The starting design is a nanobody that sits against a helical surface of the target, BMERB domain containing 1.

Target sequence: MPEEIELEMAKIQRLREVLVRRESELRFMMDDIQLCKDIMNLKKELQNLVAIPEKEKTTTQKKREDELIQKIHKLVQKRDFLVDDAEVERLREQEEDKEMAEFLRIKLKPLDKVTQPPASKVYLSLY

Starting nanobody: DVQLVESGGGLVQPGGSLRLSCAASGDTSSIKQMGWYRQAPGKQRELVATIRRSGKINYADSVKGRFTISRDNAKNTVYLQMNSLRPEDTAVYYCNAASGSRTKPLEEYWGQGTLVTVSS

This is the structural model for those sequences.
């Protein structure tokens, strides 16, 4: 009874972890796509301003050029940190997977042949 | 918000060593990068070293091989080990943190600085 409850809770927890990981992956992809689009649009505007000869640029155009350089720098830095966060999350997921593998190894170690092979193998393959 | 407290500065002879510490408090989970900058009298503040949450490190060319940045995540503390110190390393050293989130803009935080003097 307590062992059955503990194993069922582990299954539920694993499903929750999978759903959280998929949501995080989608959010990262959406954020990265939007950041890339924003950066590309700002770089295009900057290229148009840079193409204007310096002697022909107005004060307003020079001010906008500086604003674009700062905005692009901040967005590139934000994208760099977004990518870095995804790597941190990947490393955390690896540690959680190692912990789950060790948990299952300990819980399955005392089981005999009758209670382990078909169900345990199917269960483990889902991870 | 993030608060940064530096320590470890002082007077040291050329060729000596010092270790700077920077303890972060407040919303430390939002920190994406920490690092060290320095400013000598009459000079502009310059980058010394940075370390990201992933562990990626960057050094200024002038300190490569002599300085080592490291991090203790349990203490939210970043260290700068400074070896083979030279008189030109004399400066006020500032801790810096860059923070932000998916929905918030990036912000930078600065410590008050700790003086390092390399002199005979």

All structures and outcomes here are a model's predictions, untested by experiment. Numbering is sequential along each chain, not by an antibody scheme.

The nanobody's K32, Q33, R52, A98 and L106 gather around target F81. Its K32 and R53 form salt bridges with target D85, R52 with target D80, and R102 with target D31, while its S54 hydrogen-bonds to target D84. This design is the first baseline.

## Positions 57 and 104

What does I57K+K104E do? The mutant comes out ahead in the prediction and becomes the baseline. In CDR2, position 57 has no steady contact either way. In CDR3, K104 only grazed target K78, whereas E104 makes a backbone hydrogen bond to it. Removing a positive charge near that lysine may help, but neither edit is tested alone.

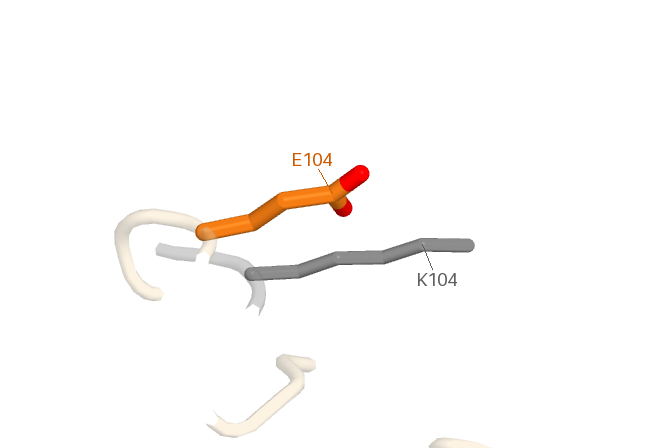
K104E has no target residue near enough to draw; close-ups show old side chains in gray, new ones in orange and target residues in blue. The close-ups each come from a single predicted structure, whose polar contacts are dashed; a bond that most other predictions lack is treated as absent in the text.

## Positions 53 and 102

How does R53L+R102K fare? Predicted binding is far weaker, and the model finds no reliable pose. R53 in CDR2 engaged target D84, D85 and V88, while R102 in CDR3 paired with target D31. Lysine keeps a positive charge, but leucine cannot form a salt bridge, making R53L the likelier cause.

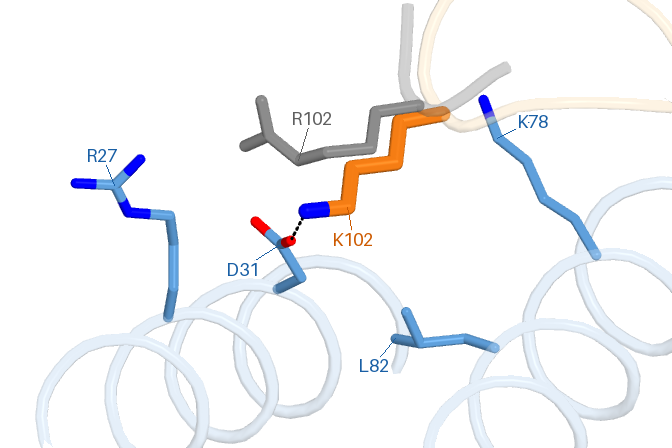
R102K is shown with target R27, D31, K78 and L82.

## Positions 52 and 54

What follows from R52S+S54H in CDR2? The modelled interface deteriorates sharply, leaving no trustworthy placement. R52 lay against target F81 and D84, and S54 hydrogen-bonded to D84. Serine probably lacks arginine's reach, while histidine may crowd the small serine's site.

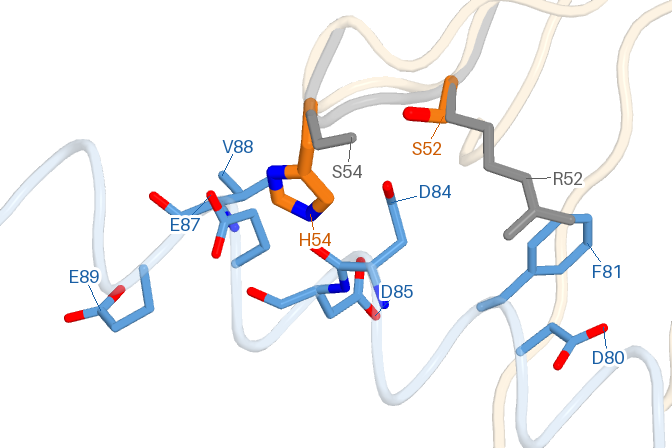
R52S+S54H is laid onto the earlier pose, near target D80, F81, D84 and E87.

## Positions 32 and 54

What about K32P+S54R? The model rates this mutant much less likely to bind and cannot place it confidently. Proline removes the CDR1 lysine that touched target F81 and paired with target D85, and it may distort the loop. Arginine suits acidic neighbours in charge, but could be too bulky beside target D84.

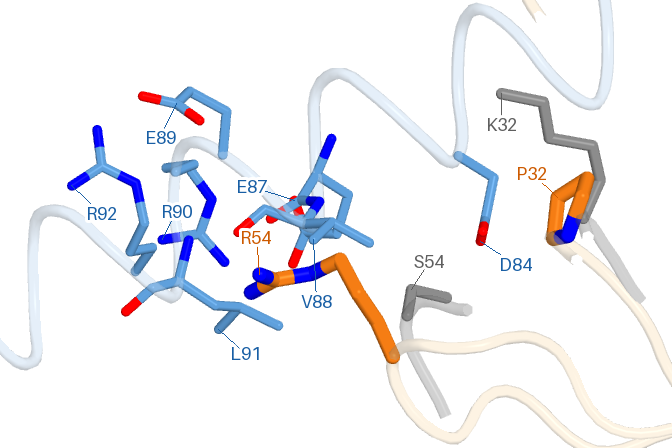
K32P+S54R is laid onto the earlier pose, near target D84, E87 and V88.

## Positions 53 and 102 again

Where does R53N+R102N land? It falls far behind in the prediction, without a dependable pose. Asparagine is polar but short and neutral, so it cannot replace the arginines' salt bridges to target D85 and D31. Either loss could matter.

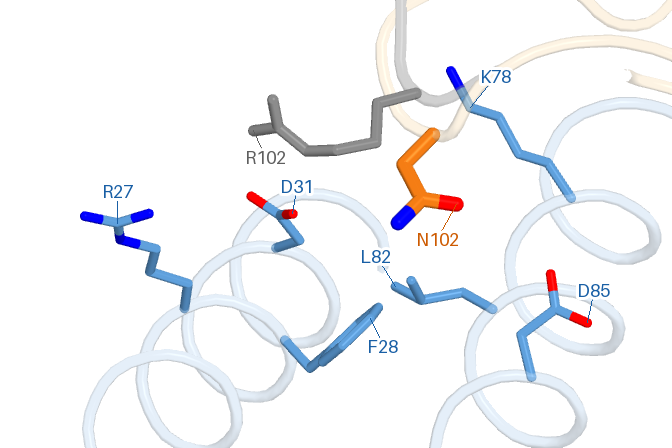
R102N is shown with target R27, D31 and K78.

## Positions 98 and 103

How does CDR3 respond to A98F+T103D? The modelled interface improves, and this mutant is the new baseline. A98 touched target F81, and the larger F98 reaches target Q77 too. T103 brushed target K78, while D103 has no steady partner. Fuller packing by the aromatic ring is a plausible, though unisolated, explanation.

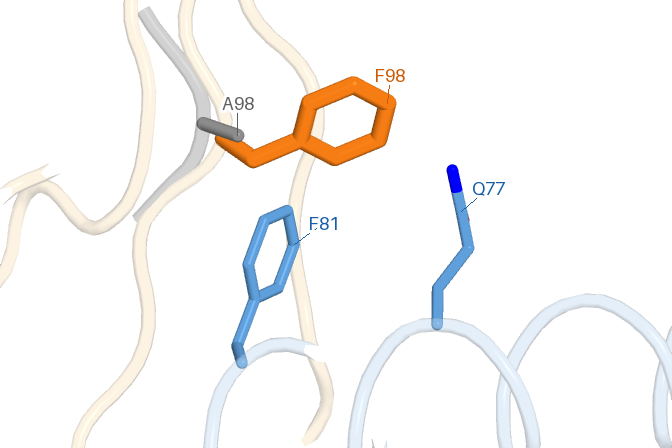
A98F is shown with target Q77 and F81.

## Positions 101 and 106

What does S101D+L106W bring to CDR3? Predicted binding is weaker. D101 loses serine's faint contact with target K78. L106 rested on target Q77 and F81, whereas W106 rests on K78 and F81. Elsewhere, binder K32 gains packing on target D85, and binder S54 leaves target E87. Tryptophan may fit awkwardly, but the contacts single out neither edit.

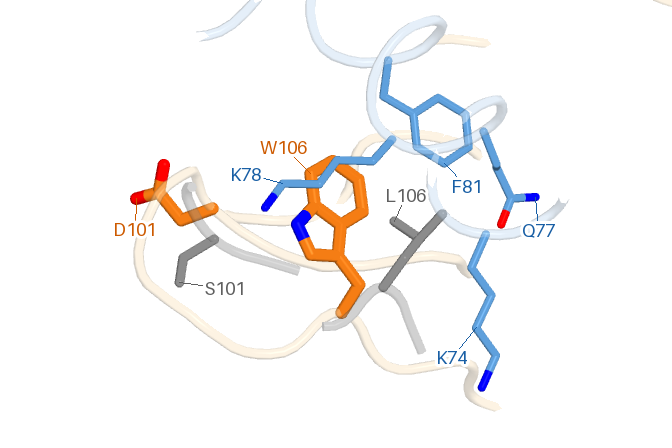
S101D+L106W is shown with target K74, Q77, K78 and F81.

## Positions 29 and 33

What happens with S29K+Q33A in CDR1? The prediction is about level, so the baseline stays. Position 29 has no steady contact before or after, and A33 touches target F81 as glutamine did. The pose shifts, however: binder Y37 hydrogen-bonds to target Q77 and binder T50 meets target F81, while binder K32 and S54 lose packing on target F81 and E87, respectively. Gains and losses may cancel.

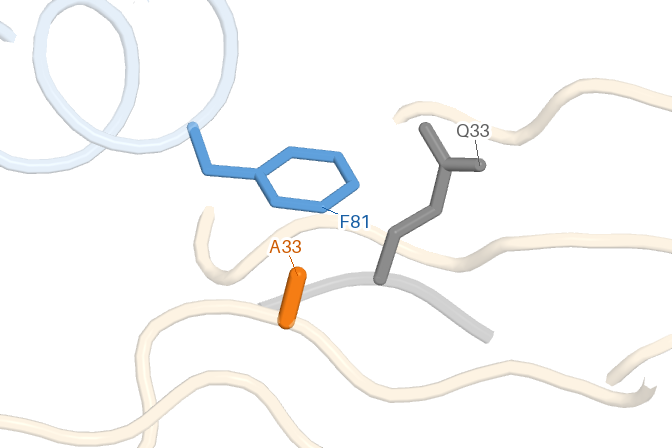
Q33A is shown beside target F81.

## Positions 53 and 106

How does R53K+L106F compare? By the model, it is far less likely to bind, and no convincing pose emerges. Lysine keeps the charge that faced target D85 but lacks arginine's broad hydrogen-bonding tip. Phenylalanine adds bulk where leucine met target Q77 and F81. Either edit could be responsible.

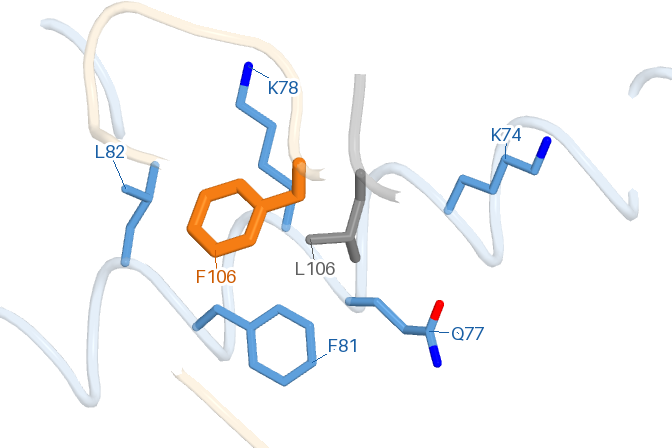
L106F is shown with target Q77, K78 and F81.

## Positions 53 and 101

What comes of R53Y+S101D? The mutant comes out behind in the prediction. Y53 holds none of arginine's contacts with target D84, D85 and V88, and binder R52 and S54 also loosen from target D84. D101 grazes target K78 as serine did. A new salt bridge from binder E107 to target K74 apparently cannot offset the weakened CDR2 contacts.

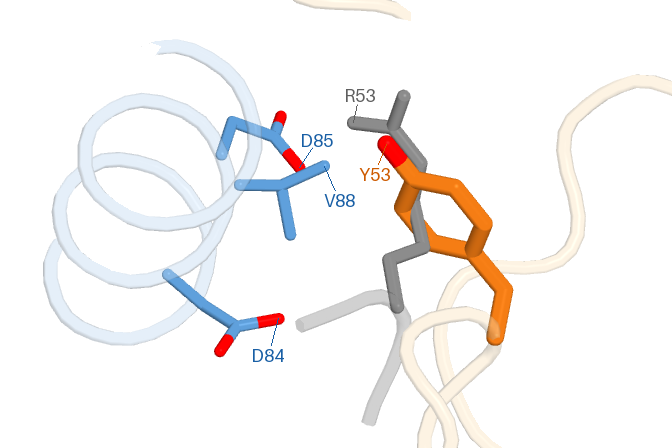
R53Y is shown with target D84, D85 and V88.

## Positions 102 and 106

What is the effect of R102K+L106I? Predicted binding is essentially unchanged, and the edits are not kept. K102 touches target D31 without arginine's salt bridge, but also avoids the like charge of target R27. I106 stays on target F81 and trades Q77 for K78. Binder R52 loses its salt bridge to target D80. Tolerance of R102K here supports suspecting R53L in the earlier pairing.

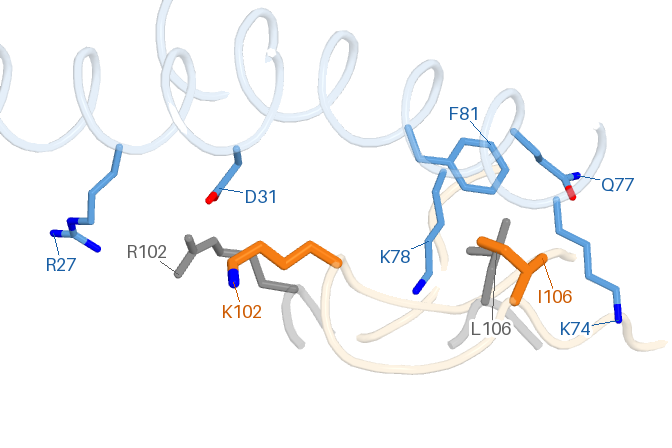
R102K+L106I is shown with target R27, D31, K78 and F81.

## Positions 33 and 103

How does Q33A+D103Y turn out? Predicted binding is stronger, making this mutant the baseline. A33 stays on target F81, and Y103 makes a backbone hydrogen bond to target R27 where aspartate had no steady contact. The pose shifts: binder Y37 hydrogen-bonds to target K74 and Q77, and binder R102 no longer sits near R27's positive charge. Both Q33A mutants shift, so alanine may make room for the move. Its earlier level result suggests that D103Y contributes here.

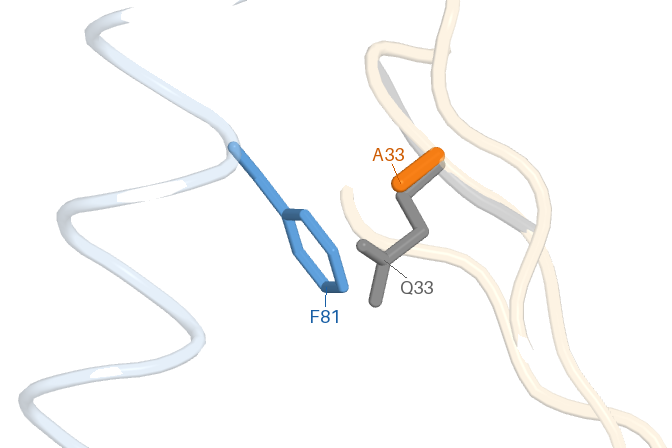
Q33A is shown beside target F81, with the old binder laid onto the new pose.

## Positions 29 and 58

What does S29K+N58D produce? The mutant roughly ties in the prediction and is not carried forward. Neither position, in CDR1 or CDR2, contacts the target steadily before or after, which fits the outcome. Binder R52 loses its salt bridge to target D80 at no apparent cost.

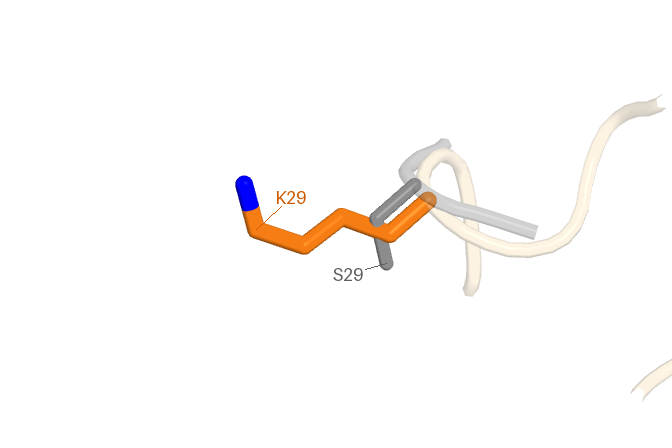
S29K is shown with no target residue close enough to draw.

## Positions 98 and 106

What about F98L+L106V in CDR3? The modelled interface deteriorates greatly, and the pose becomes uncertain. F98 covered target K74, K78 and F81, while L106 lay on target K78 and L82. Both replacements remain hydrophobic but are smaller, and together they may leave this patch underfilled.

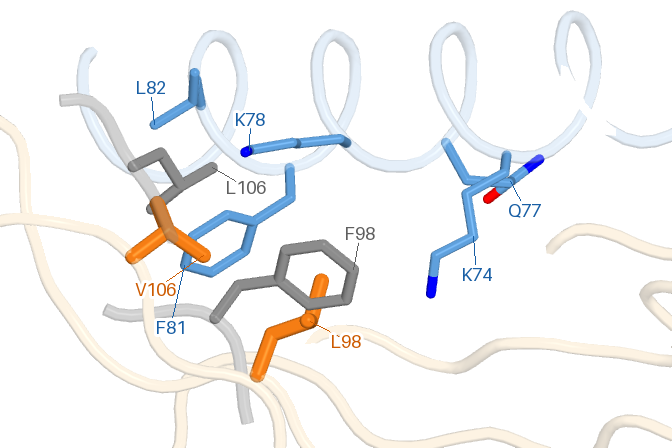
F98L+L106V is shown with target K74, K78, F81 and L82.

## Positions 33 and 57

What results from A33Q+K57I? Predicted binding is much weaker, with no credible pose. Glutamine may crowd target F81 where alanine fitted the shifted arrangement, although earlier designs accommodated it. K57 had no steady contact, so the contacts cannot explain any part K57I plays.

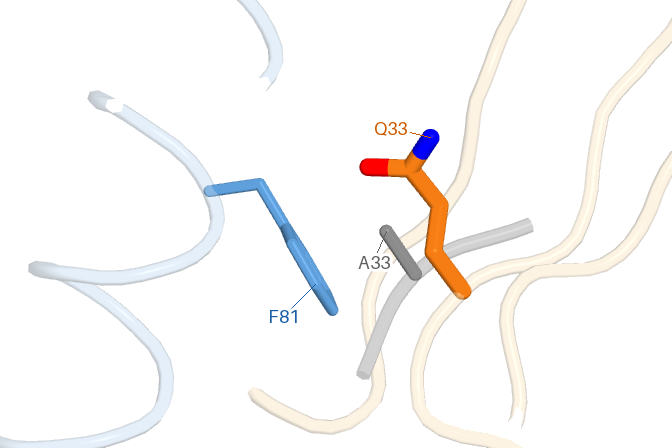
A33Q is shown beside target F81.

## What the target wants

The best design is the Q33A+D103Y mutant, which carries Q33A+I57K+A98F+T103Y+K104E relative to the start. It comes out far ahead of that start in the prediction, with moderate confidence in its interface.

Final nanobody: DVQLVESGGGLVQPGGSLRLSCAASGDTSSIKAMGWYRQAPGKQRELVATIRRSGKKNYADSVKGRFTISRDNAKNTVYLQMNSLRPEDTAVYYCNAFSGSRYEPLEEYWGQGTLVTVSS

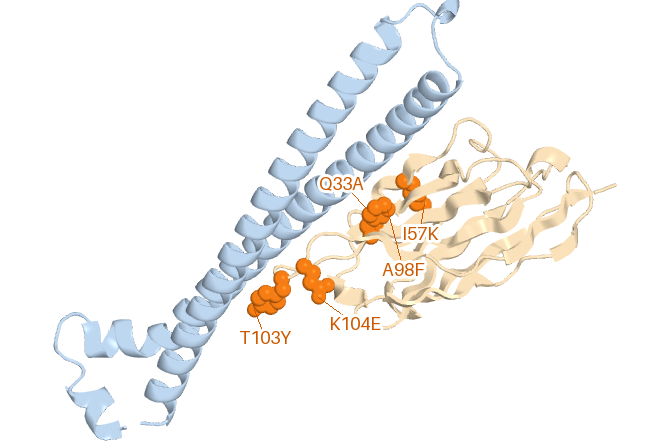
The final complex shows the target in pale blue, the binder in pale orange and the changed side chains as orange spheres.

The predictions favor positive side chains against the target's acidic stretch: binder K32 at D85, R52 at D80, and R53 at D85 and E89. A small hydrogen-bonding residue at binder position 54 suits target D84.

Around target F81, K78 and L82, they favor a small residue at binder position 33, an aromatic ring at 98 and a leucine-sized side chain at 106. Binder Y37 and E108 supply polar partners for target K74. Further along, binder R102 now pairs with target E23, and Y103 meets target R27.

The predictions disfavor replacing binder R53, even with lysine, enlarging S54, putting an aromatic ring at 106, introducing D101, or shrinking 98 and 106 together. Every mutant contains paired edits, so these preferences for single positions remain inferences.